# Fitting a nanobody to a Deinococcus peptidase

The starting design is a 119-residue nanobody with no dependable predicted position on its target, an M67 family peptidase from Deinococcus (possibly a single domain of it). All structures here, and all effects on binding, are computed rather than measured.

Target sequence: MRDNLWTHALRESPHECVGALGGTWQGQEGHVVTFYPFQNVSPTPETQYLAHPGHFLRALKAMRAEGLELAALYHSHPHGPGQPSLTDTRLAEYPVPYIIADLKSRLLHAYLLPTGERVRLIEAE

Starting nanobody: QVKLEESGGGLVQAGRSLRLSCAASEHTYGVNFMGWFRQAPGKERESVAVIYPRTDYTSYADSVKGRFTISRDNAKKTLYLQMNSLKPEDTAVYYCAAFIIGRAPSESWGQGTQVTVSS

Residues are numbered sequentially along each chain, not by an antibody scheme. Each mutant is compared with the parent, meaning the best design so far.

## 1. Is R103V expected to raise affinity, lower it or leave it alone?

It is expected to lower it. The substitution replaces a long, positively charged side chain in the binder's CDR3 with a short, hydrophobic one. Neither version settles reliably on the target, so contacts cannot explain the difference.

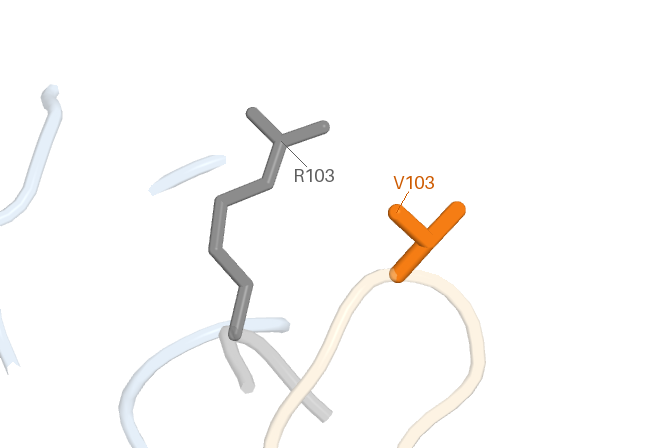
R103V, with the old binder laid onto the new pose: the old side chain is gray, the new one orange, and target residues are blue, though none is close enough to draw here. The close-ups each come from a single predicted structure, whose polar contacts are dashed; only those that persist from model to model count as bonds in the text.

## 2. Does the A104D mutant hold the target more tightly?

Seemingly not; its predicted grip loosens. Aspartate adds a negative charge to CDR3, but the placement is uncertain before and after, leaving no particular contact to blame.

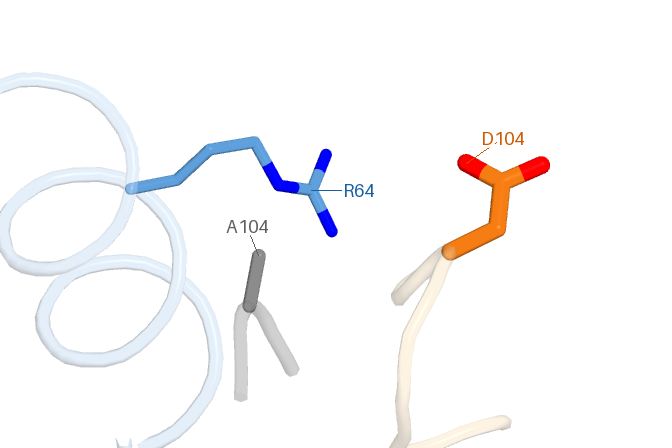
A104D near the target's Arg64, with the old binder laid onto the new pose.

## 3. Does S59G improve or worsen binding?

It worsens predicted binding. Glycine removes a small polar side chain from CDR2 and makes the backbone more flexible. Again, there is no trustworthy pose from which to read a cause.

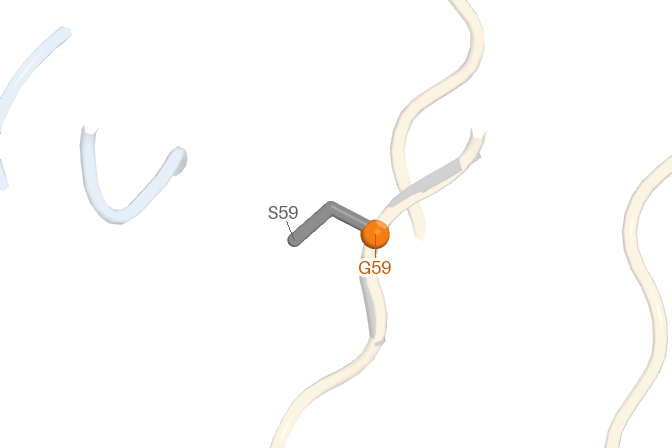
S59G, with the old binder laid onto the new pose and no target residue near enough to show.

## 4. What does A104R do to affinity?

It enhances the computed affinity. The nanobody now takes up a well-defined position, with its CDR3 Arg104 resting against the target's Glu69 and forming a salt bridge to it.

Negative aspartate did worse at this position and positive arginine does better, which suggests that complementing Glu69 helps locate the loop. This mutant becomes the parent.

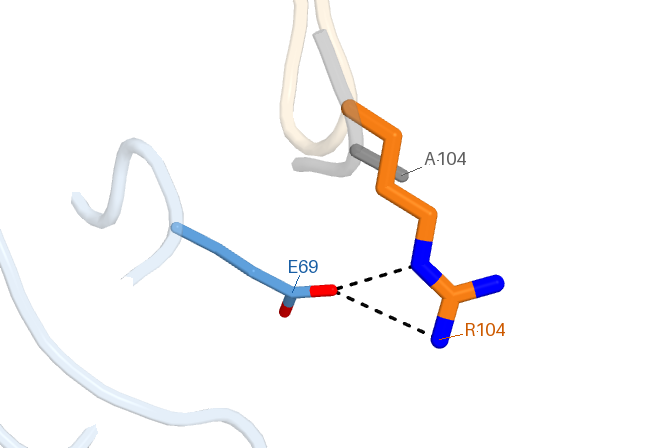
A104R beside the target's Glu69.

## 5. Does F33Y give a firmer hold?

No, the modelled hold is far weaker. In the parent, CDR1's Phe33 lies against Phe56 and Leu57 on a target helix. With tyrosine, the nanobody no longer docks convincingly.

The only addition is a hydroxyl. A likely explanation is that this oily patch has little room for it and nothing to compensate for burying a polar group.

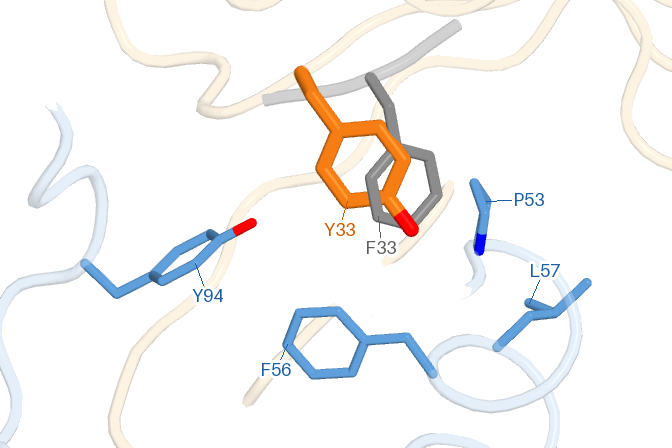
F33Y with the target's Pro53, Phe56, Leu57 and Tyr94.

## 6. Does R103V help or hurt now that Arg104 is present?

It hurts predicted binding badly. The parent's Arg103 lies against the target's Trp25, while its backbone hydrogen-bonds to the backbone of target Leu70. With valine, the whole pose becomes uncertain.

Valine could still make that backbone bond in principle, but it lacks the length and charge that suit arginine to an aromatic ring. That may be why it fares worse in both backgrounds.

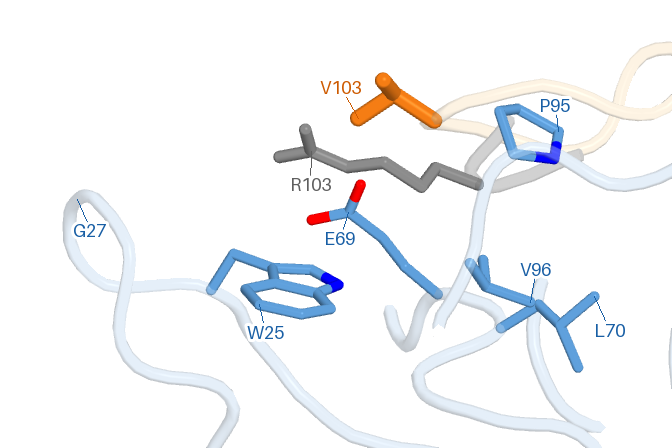
R103V among the target's Trp25, Gly27, Glu69 and Leu70.

## 7. Is G102P favorable, unfavorable or neutral for affinity?

It is strongly unfavorable in the prediction. CDR3's Gly102 only grazes the target's Leu70, Pro95 and Val96, yet proline here leaves the nanobody without a reliable placement.

Proline restricts the backbone and removes its amide hydrogen. Right beside Arg103 and Arg104, that could keep the loop from adopting the shape their contacts require.

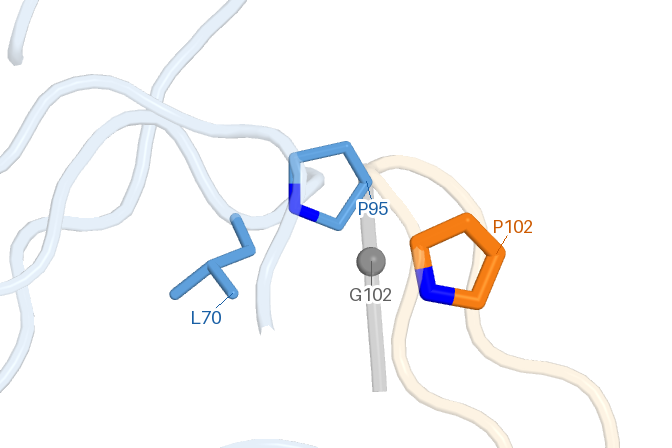
G102P near the target's Leu70 and Pro95.

## 8. Does the S59M mutant grip more tightly?

Apparently not; the computed grip weakens. CDR2's Ser59 sits against the target's Pro53, and methionine gives no dependable pose.

Since glycine also did worse here, the position may prefer a small polar side chain to either a long hydrophobic one or none. Ser59 stays.

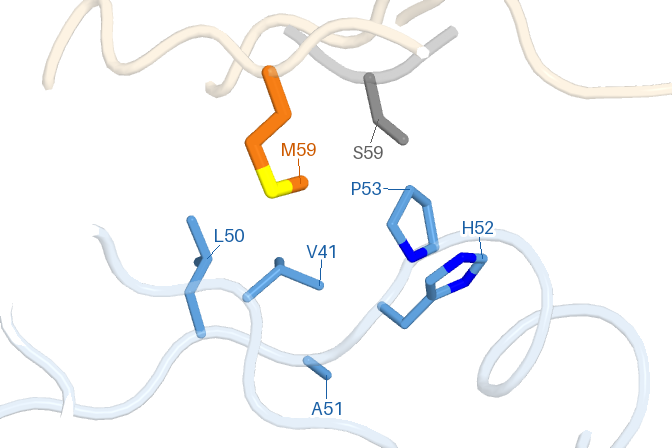
S59M with the target's Val41, Leu50, Ala51, His52 and Pro53.

## 9. Is binding better or worse with R54P?

It is predicted to be much worse. CDR2's Arg54 hydrogen-bonds to the backbone of target Arg90, leans on Leu91 and Glu93, and forms a salt bridge with that glutamate. The proline mutant has no clear position on the target.

Proline offers neither the charge nor the hydrogen-bond donors for these interactions, and it may also distort CDR2.

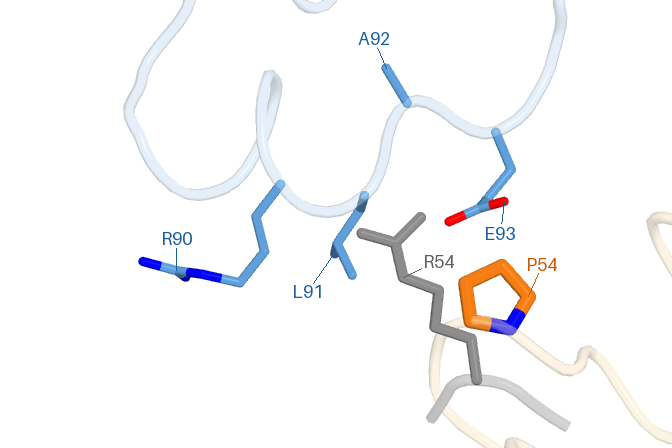
R54P beside the target's Arg90, Leu91, Ala92 and Glu93.

## 10. How does G102T affect affinity?

It raises the modelled affinity. Where glycine made only glancing contact, the binder's Thr102 fits against the target's Pro95.

Threonine appears to supply useful surface while keeping the amide hydrogen and some of the backbone freedom that proline removes. The mutant becomes the parent, carrying A104R and G102T.

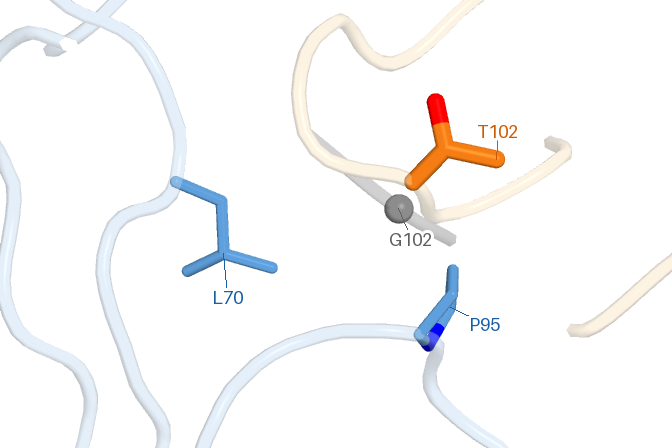
G102T near the target's Leu70 and Pro95.

## 11. Does F33I tighten the hold on the target?

Seemingly yes, with a large predicted gain. Ile33 keeps phenylalanine's contacts with the target's Phe56 and Leu57 and also touches Pro53. Over in CDR2, the binder's Ser59 gains a hydrogen bond to target His52.

A compact, branched hydrocarbon probably fits this helix better than a flat ring, letting the neighboring loop settle too. F33I is carried forward in the new parent.

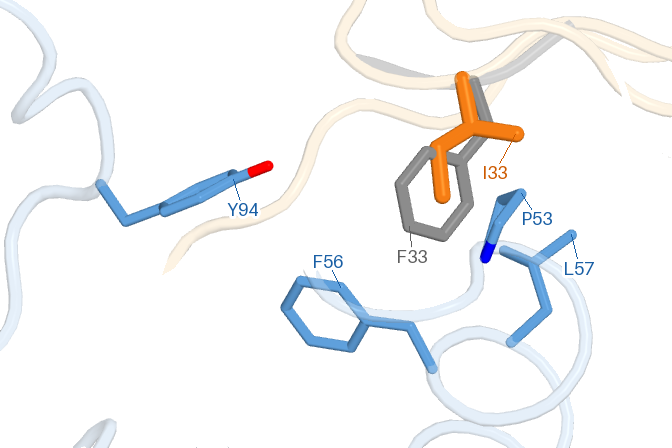
F33I with the target's Pro53, Phe56, Leu57 and Tyr94.

## 12. Does Y57L strengthen or weaken binding?

It weakens computed binding sharply. The binder's Tyr57, in CDR2, spans the target's Val41, Leu50 and Pro53, whereas leucine reaches only Leu50. The binder's Tyr52 also stops packing against target Ala51, and the bond from Ser59 to target His52 disappears.

New contacts, from binder Phe37 to target Leu57 and from binder Arg54 to the backbone of target Ala92, do not compensate. This surface seems to need the breadth of a ring.

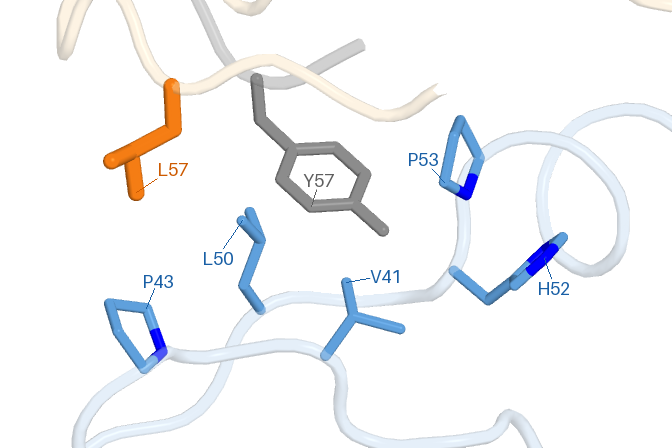
Y57L among the target's Val41, Pro43, Leu50, His52 and Pro53.

## 13. Does F99D enhance affinity, reduce it or make no difference?

It greatly reduces predicted affinity. CDR3's Phe99 rests on the target's Leu57. Aspartate instead touches target Leu60 and hydrogen-bonds to Tyr94.

The surrounding contacts shift as well. The binder's Asn32 switches its hydrogen bond from target Glu93 to Tyr94, and its Arg54 loses the bonds to the backbone of Arg90 and Leu91. Binder Phe37 now meets target Leu57, but binder Arg45 comes close to the similarly charged target Lys61. Putting a carboxylate among leucines probably costs more than the new contacts repay.

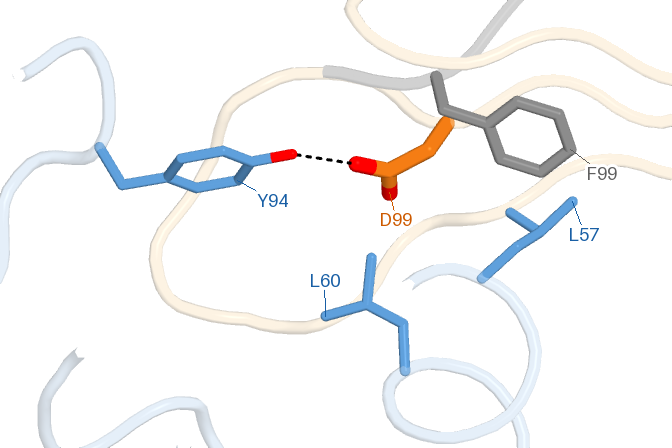
F99D with the target's Leu57, Leu60 and Tyr94.

## 14. Does the Y29S mutant hold on more firmly?

Seemingly not; its modelled grip stays about the same. Neither tyrosine nor serine at this CDR1 position keeps a consistent contact with the target, which probably explains why losing the ring matters so little. The parent is kept.

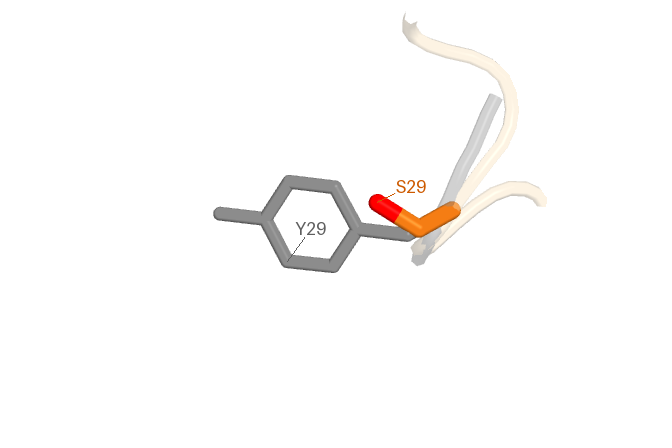
Y29S, with no target residue close enough to draw.

## 15. Does I33Y improve binding or worsen it?

It worsens predicted binding by a wide margin. Ile33 contacts the target's Pro53, Phe56 and Leu57, but tyrosine keeps only Phe56. The binder's Tyr52 also loses its packing against target Ala51 and Pro53 and its hydrogen bond to the Ala51 backbone.

The binder's Phe37, Ser47 and Thr55 pick up contacts with target Leu57, Pro53 and Leu91, respectively, without making up the loss. As with F33Y, a bulky ring with a polar tip seems a poor match for this patch.

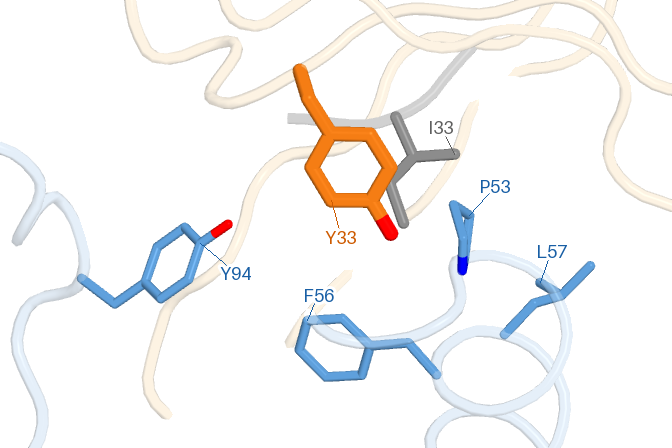
I33Y with the target's Pro53, Phe56, Leu57 and Tyr94.

## What this target wants from a binder

The best design overall combines A104R, G102T and F33I. It is predicted to bind far better than the starting nanobody, and its modelled interface is well defined.

Final nanobody: QVKLEESGGGLVQAGRSLRLSCAASEHTYGVNIMGWFRQAPGKERESVAVIYPRTDYTSYADSVKGRFTISRDNAKKTLYLQMNSLKPEDTAVYYCAAFIITRRPSESWGQGTQVTVSS

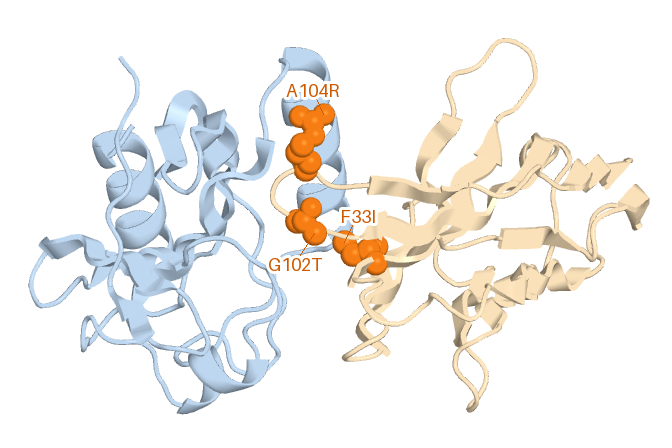
The final complex, with the target pale blue, the binder pale orange and the side chains changed from the start shown as orange spheres.

The predictions favor a hydrophobic center over the target's Pro53, Phe56, Leu57 and Leu60. The binder covers it with a compact, branched Ile33 and an aromatic Phe99, joined by Val50, Ile101 and Pro105. Alongside, the binder's broad Tyr52 and Tyr57 rings lie over target Leu50 and Pro53, and its small, polar Ser59 bonds to target His52. In CDR3, a modest side chain such as Thr102 suits target Pro95.

Around that center, the predictions favor arginines on the binder: Arg54 for target Glu93 and the nearby backbone, Arg103 for Trp25, and Arg104 for Glu69. The binder's Asn32 and Glu107 also pair with target Glu93 and Arg64, respectively, although neither is varied here.

On the binder, the predictions argue against tyrosine at 33, aspartate at 99 or 104, proline at 54 or 102, and glycine or methionine at 59. They also disfavor shrinking Tyr57 or Arg103, while position 29 accepts serine about as well as tyrosine.